Client: The target is the iron-only hydrogenase system regulator from Bacillota: MEKDTAKEAAKEATKLAVIAIVVECEESVRELNELLHGWSNYIIGRMGIPHRERNVSLISIAMDAPADVISALSGNLGRINGVSAKVAYSKMPQQPVR

The starting antibody Fv, numbered sequentially along its heavy (HC) and light (LC) chains, is: VH: QVQLQESGPGLVKPSETLSLTCTVSGFPVSKSNWHWVRQAPGKGLEWLGVIRHNGDTYYNTPFTSRLTISVDTSKNQFSLKLSSVTAADTAVYYCARERYWSFQHWGQGTLVTVSS VL: EIVLTQSPDFQSVTPKEKVTITCRASQSVLFLLHWYQQKPDQSPKLLIKHAKILMSGIPSRFSGSGSGTDFTLTINSLEAEDAATYYCQQVFTKVFTFGQGTKLEIK

A model of the two together, with the target as the first chain:
Amino acid sequence: MEKDTAKEAAKEATKLAVIAIVVECEESVRELNELLHGWSNYIIGRMGIPHRERNVSLISIAMDAPADVISALSGNLGRINGVSAKVAYSKMPQQPVR
Amino acid sequence: QVQLQESGPGLVKPSETLSLTCTVSGFPVSKSNWHWVRQAPGKGLEWLGVIRHNGDTYYNTPFTSRLTISVDTSKNQFSLKLSSVTAADTAVYYCARERYWSFQHWGQGTLVTVSS
Amino acid sequence: EIVLTQSPDFQSVTPKEKVTITCRASQSVLFLLHWYQQKPDQSPKLLIKHAKILMSGIPSRFSGSGSGTDFTLTINSLEAEDAATYYCQQVFTKVFTFGQGTKLEIK
């Protein structure tokens, strides 16, 4: 009984999010990849599209993680020169538990 | 070679504003994140705050009402202003450049004494 | 606010000994922890980034380990020049914090 309640509480501690990332400095790609590798256990999907003519890369990261972990990745992305990021959280309502 | 050098008055009176400048050579100030760190005599390192490449600033909690960090791109400098100083603000002040989320380049530090 | 607690605060050590310094975080910082060395009257020097990555030019007797909340800096076969104060730093949050420091002196 207590194990099942704690297990469900741990599940509800995580959130689904997408981080939209724009990279406008080619020299920052190694730093970006190093950062994302550190979060790999929380990333459930990624897609990247380079646009060579504008020297820009567009990256989308899908995450399943606690809110503070998502916030920390977003904040660390903003430390990288030429990198901007925006987070969109899932707003799916939780169904009432009976 | 990236080099950082702190400058400013070594003596500041209580209740006044401490003002320091870090002159950056070898890299554009607009393309990195720049930090201030201080160390009171005989004490540990204390992170004060950062100004990021996009102009955003973040300050350590005790300093949010007193601290301003700014950039002057025409002089390739960034600056610290700390208002309403007391003797507790006596310290060596360091400027530092962030690379890979770590401080790989530091200034030599400048001692600021708060005394009447 | 993330508090980093180092242990010990001070240690008097004999050359060639193995020295271990610990850093405990009040909450997980993942791998986002660094180690700095500061000698008297000098600026801090980065030794290890991201818990384990030894910086270029740092002697191989230095190593780092740990993740989450518990981190260790190890000096294998201490040399006299290693007498300094050592600091851990977390960069997990936008507000950085340092540990209180560990001072090593030679006996």

Consultant: All structures and outcomes here come from computational prediction, not from an assay.

Client: The first design is HC R52L in CDR-H2, where the arginine sits close to the target's Arg79. Better, worse or a tie?

Consultant: Better, by prediction, so it becomes the parent sequence. The leucine only grazes target Arg79, which gains a salt bridge to HC Glu98. LC Leu30 also reaches target Val69, though CDR-L3 loses three backbone hydrogen bonds to the target. Relieving repulsion between two positive charges probably outweighs that loss.

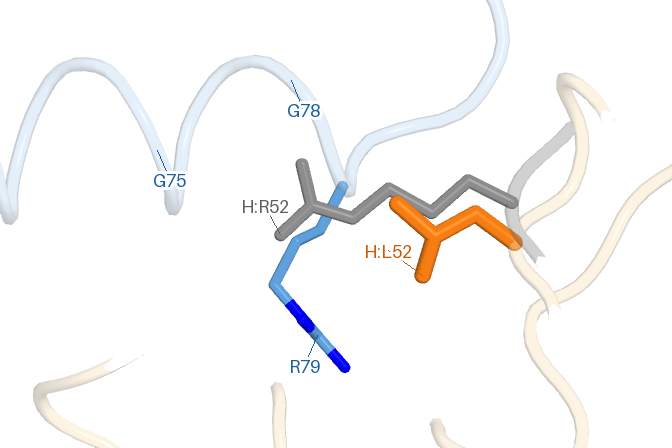
HC R52L, with the old side chain gray, the new one orange, and target Gly75, Gly78 and Arg79 blue. Throughout, dashed lines are the polar contacts of just the one model drawn; the text goes by what most predictions agree on, which may be fewer bonds.

Client: LC Phe31 in CDR-L1 rests against target Gly38 and Trp39. How does F31H rank against the parent sequence?

Consultant: Level with it in predicted binding, so phenylalanine stays. Histidine keeps both contacts, suggesting that a more polar ring serves equally well.

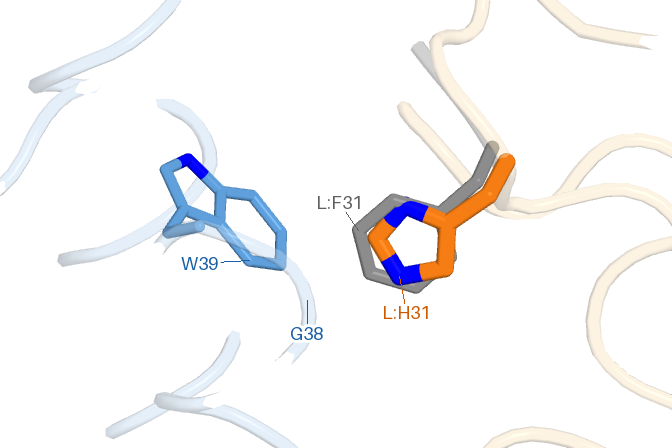
LC F31H beside target Gly38 and Trp39.

Client: HC Val50 in CDR-H2 just brushes target Arg79. Which way does affinity move with V50Y?

Consultant: It is predicted to stay put, and valine remains. Tyrosine lies against that arginine more fully, but the added contact brings no evident benefit.

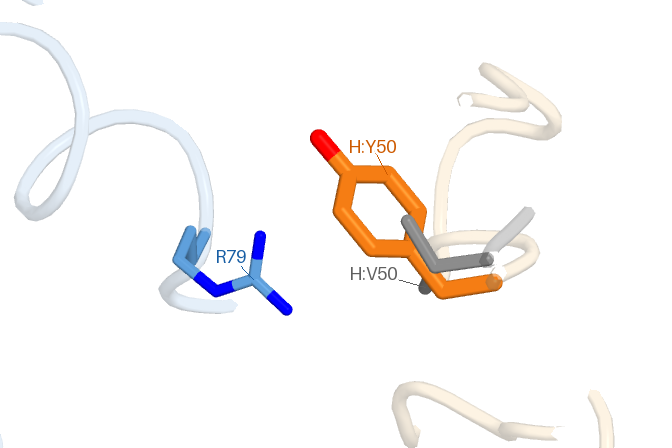
HC V50Y beside target Arg79.

Client: LC Leu32 in CDR-L1 packs against target Trp39. Is it true that L32F would impair recognition?

Consultant: True, recognition is predicted to suffer, so leucine stays. Phenylalanine touches target Leu35 as well as Trp39, and HC Leu52 settles against target Arg79, but LC Leu30 loses target Val69. The larger ring may shift the surrounding fit.

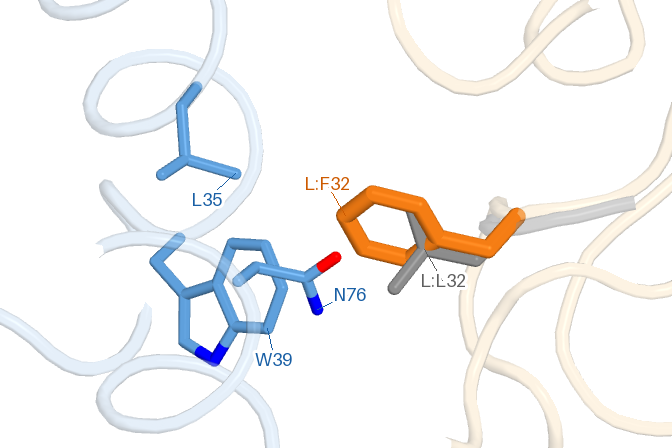
LC L32F with target Leu35, Trp39 and Asn76.

Client: HC Tyr100 in CDR-H3 lies against target Glu31 and Glu34, and its backbone hydrogen-bonds to the former. Would Y100W be preferred?

Consultant: No, neither is predicted to bind better, and tyrosine stays. Tryptophan extends the packing to target Arg30 but loses the hydrogen bond, possibly an even trade.

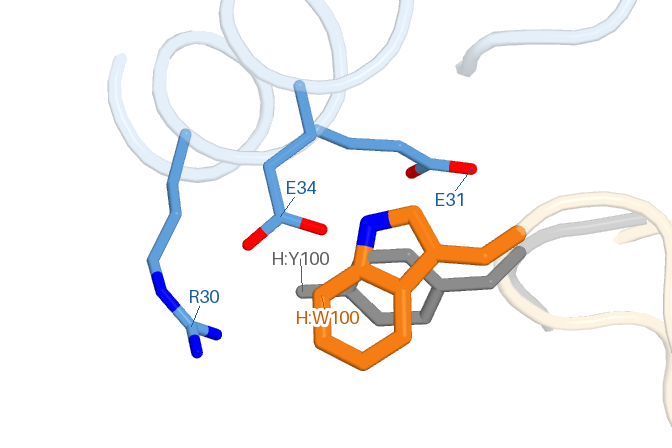
HC Y100W with target Arg30, Glu31 and Glu34.

Client: HC L52G+Y100N replaces both that tyrosine and the leucine grazing target Arg79. How would you tag it: better, worse or tie?

Consultant: Worse in the predictions, so neither mutation is kept. Glycine makes no lasting contact, while asparagine retains the backbone hydrogen bond but loses the packing against target Glu31 and Glu34. Reduced packing or a floppier CDR-H2 could be responsible; this design cannot separate them.

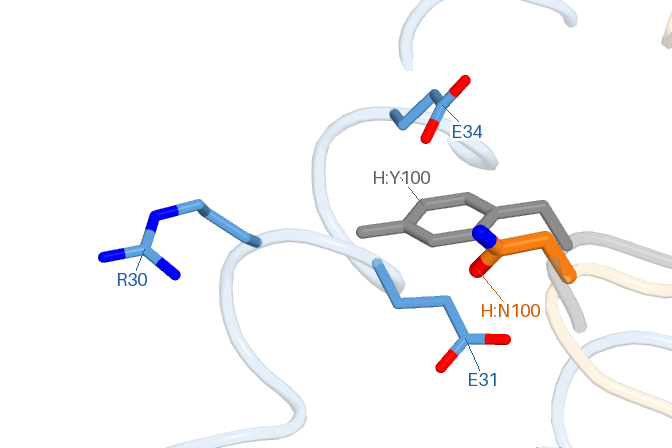
HC Y100N with target Arg30, Glu31 and Glu34.

Client: LC F31T removes the ring lying over target Gly38 and Trp39. Where does it rank?

Consultant: Level with the parent sequence, as modelled, so it is not adopted. Threonine merely skims target Gly38. Together with the histidine result, this suggests that the ring's packing is dispensable.

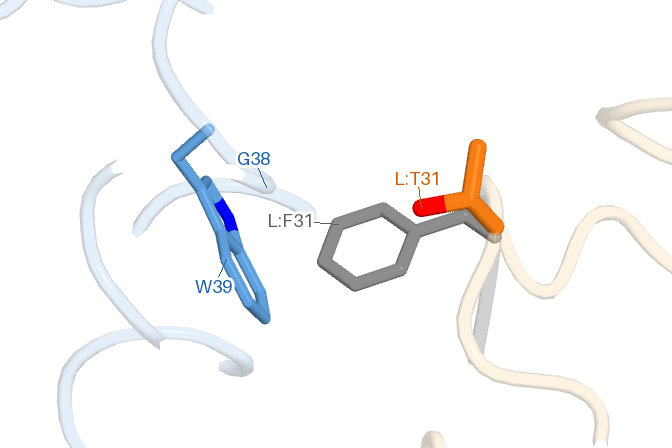
LC F31T beside target Gly38 and Trp39.

Client: LC Val91 in CDR-L3 has only marginal contact with target Asn76. In which direction does V91S move affinity?

Consultant: Upward, by prediction, and V91S joins the parent sequence. Serine's contact is just as marginal, and LC Leu30 no longer reaches target Val69, so the contacts do not explain the gain.

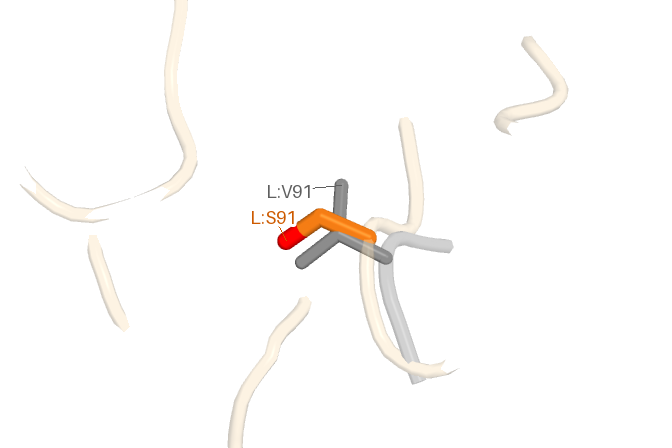
LC V91S, with no target residue close enough to be drawn.

Client: HC Glu98 in CDR-H3 forms a salt bridge with target Arg79. Would E98A impair recognition?

Consultant: Yes, the prediction is weaker binding, so glutamate stays. Alanine has no stable contact with the target. That arginine instead meets HC Leu52 and hydrogen-bonds to the backbones of LC Thr93 and Lys94, which apparently cannot replace an opposite charge.

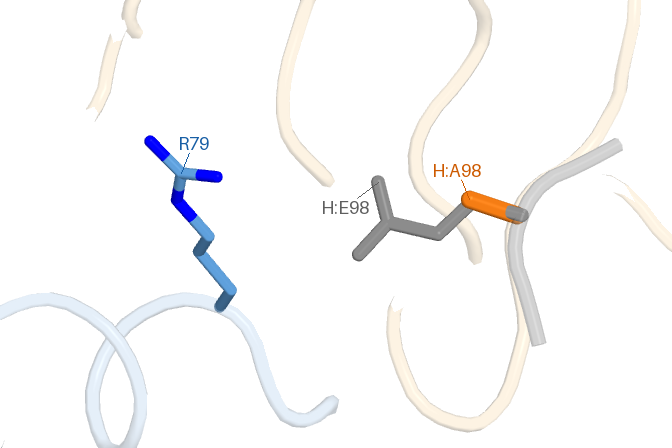
HC E98A beside target Arg79.

Client: LC Phe96 in CDR-L3 leans on target Arg79. Would F96L be preferred over the parent sequence?

Consultant: No, computed binding is about equal, and phenylalanine remains. Leucine loses the contact, but HC Trp101 gains packing against that arginine and a hydrogen bond to the backbone of target Asn76, perhaps compensating.

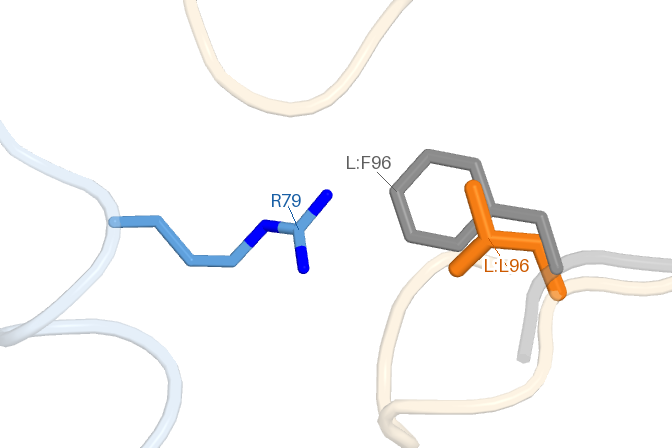
LC F96L beside target Arg79.

Client: HC Trp101 in CDR-H3 contacts target Glu31, Leu35, Asn76 and Ile80, and hydrogen-bonds to that asparagine. Is W101N better, worse or a tie?

Consultant: Better, as predicted, and it enters the parent sequence. Asparagine gives up the packing but keeps the hydrogen bond, while LC His50 and Ile53 come against target Glu34. A compact polar residue may supply the useful bond while letting CDR-L2 settle closer.

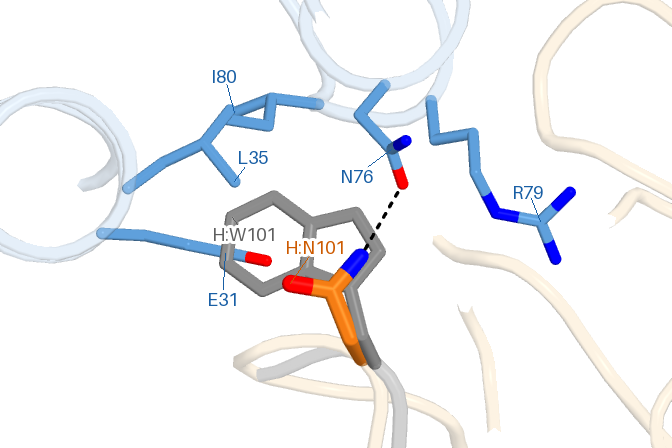
HC W101N with target Glu31, Leu35, Asn76, Arg79 and Ile80.

Client: HC Asn33 in CDR-H1 hydrogen-bonds to the backbone of target Arg79. How should N33W be ranked?

Consultant: Far below the parent sequence in predicted binding, so it is dropped. The complex cannot be placed reliably, leaving its contacts unknown. Tryptophan is plausibly too bulky to reproduce the small amide's bond.

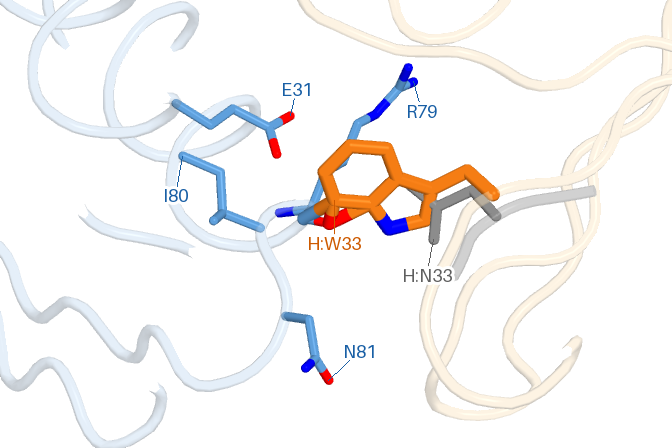
HC N33W with target Glu31, Arg79, Ile80 and Asn81.

Client: HC N33D replaces that same hydrogen-bonding amide with an acid of similar size. Where does affinity go?

Consultant: Sharply downward in the predictions, so asparagine stays. Aspartate loses the bond and scarcely meets target Arg79, and HC His53 loses its bond to the backbone of target Gly78. New contacts from HC Leu52 and LC Lys94 to the arginine do not rescue it. Aspartate's charged side chain cannot donate a hydrogen bond, so both substitutions point to a need for a small donor.

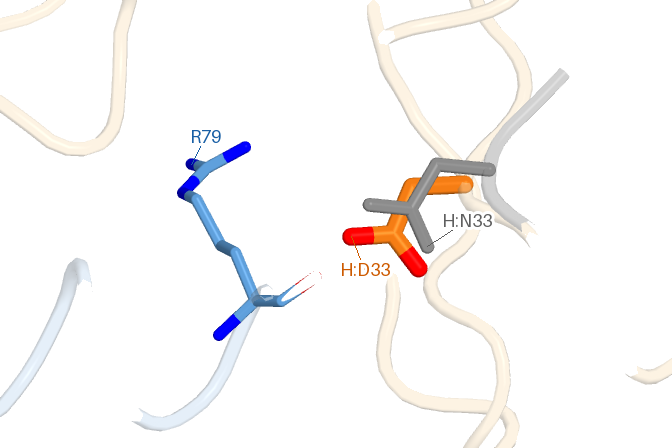
HC N33D beside target Arg79.

Client: LC Leu30 in CDR-L1 nestles against target Trp39 and Tyr42. True or false: L30M would impair recognition?

Consultant: False; predicted recognition holds steady, and leucine remains. Methionine keeps both contacts and adds target Val69. Either hydrophobic side chain seems adequate for this aromatic patch.

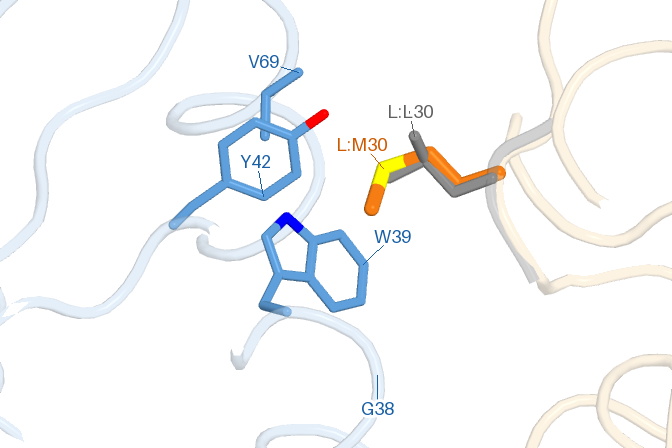
LC L30M with target Gly38, Trp39, Tyr42 and Val69.

Client: LC Lys49, a framework residue, makes a salt bridge with target Glu34. Would K49H be preferred?

Consultant: No, the parent sequence is predicted to bind far better and is retained. Histidine holds no steady contact, and LC His50 and Ile53 also lose that glutamate. Shorter and mostly uncharged, histidine probably cannot anchor this region as lysine does.

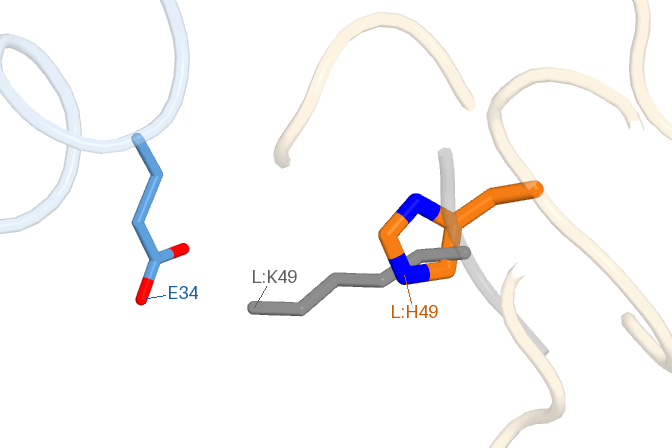
LC K49H beside target Glu34.

Client: LC Ile53 in CDR-L2 touches target Glu34, and LC Phe92 in CDR-L3 touches target Ala72. Which tag fits I53T+F92Y: better, worse or tie?

Consultant: Better, by prediction, and both mutations are kept. LC Thr53 has no lasting contact, and LC His50 stops packing against target Glu34. LC Tyr92 keeps target Ala72, adds target Trp39 and hydrogen-bonds through its backbone to target Asn76. Those additions may explain the gain, but neither mutation can be credited alone.

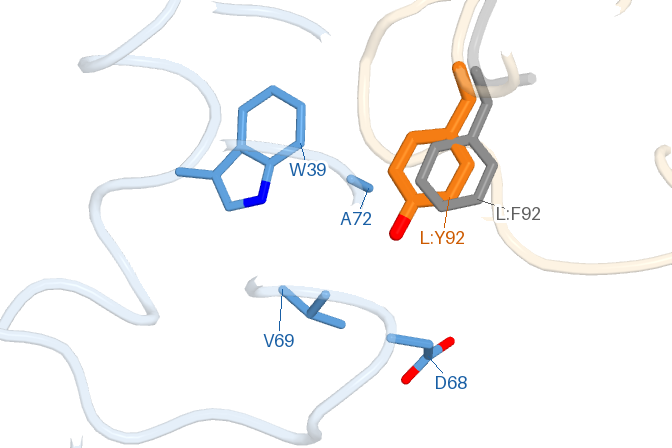
LC F92Y with target Trp39, Asp68, Val69 and Ala72.

Client: Which design is best overall?

Consultant: The one combining HC R52L+W101N with LC I53T+V91S+F92Y. It is predicted to bind far better than the start, with a confidently modelled interface: VH: QVQLQESGPGLVKPSETLSLTCTVSGFPVSKSNWHWVRQAPGKGLEWLGVILHNGDTYYNTPFTSRLTISVDTSKNQFSLKLSSVTAADTAVYYCARERYNSFQHWGQGTLVTVSS VL: EIVLTQSPDFQSVTPKEKVTITCRASQSVLFLLHWYQQKPDQSPKLLIKHAKTLMSGIPSRFSGSGSGTDFTLTINSLEAEDAATYYCQQSYTKVFTFGQGTKLEIK

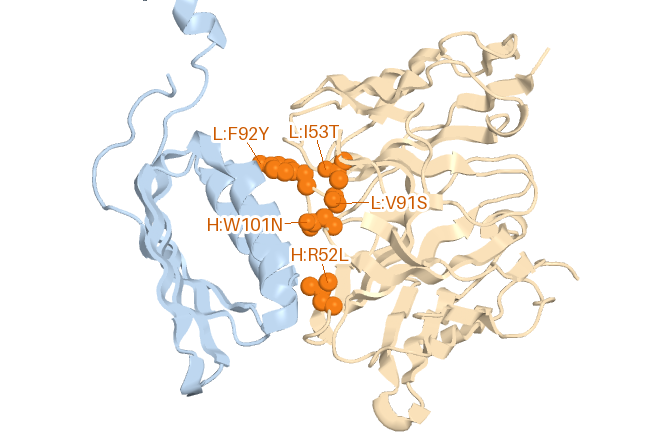
The whole final complex, with the target pale blue, the binder pale orange and side chains that differ from the start as orange spheres.

Client: What does this target want from a binder?

Consultant: The predictions favor complementary charges: HC Glu98 for target Arg79, and LC Lys49 for target Glu34. They also favor small neutral amides, with HC Asn33 bonding to the backbone of target Arg79 and HC Asn101 to target Asn76. Around target Trp39, they favor aliphatic side chains at LC positions 30 and 32, with LC Tyr92 alongside, though the tyrosine is supported only together with LC Thr53. Serine is preferred to valine at LC position 91 for unclear reasons.

LC positions 31 and 96 and HC position 50 tolerate the substitutions tried, and HC position 100 accepts tyrosine or tryptophan. The predictions argue against a positive charge at HC position 52, bulk or an acid at HC position 33, phenylalanine at LC position 32, and breaking either salt bridge. Extra packing alone is no reliable route to stronger predicted binding.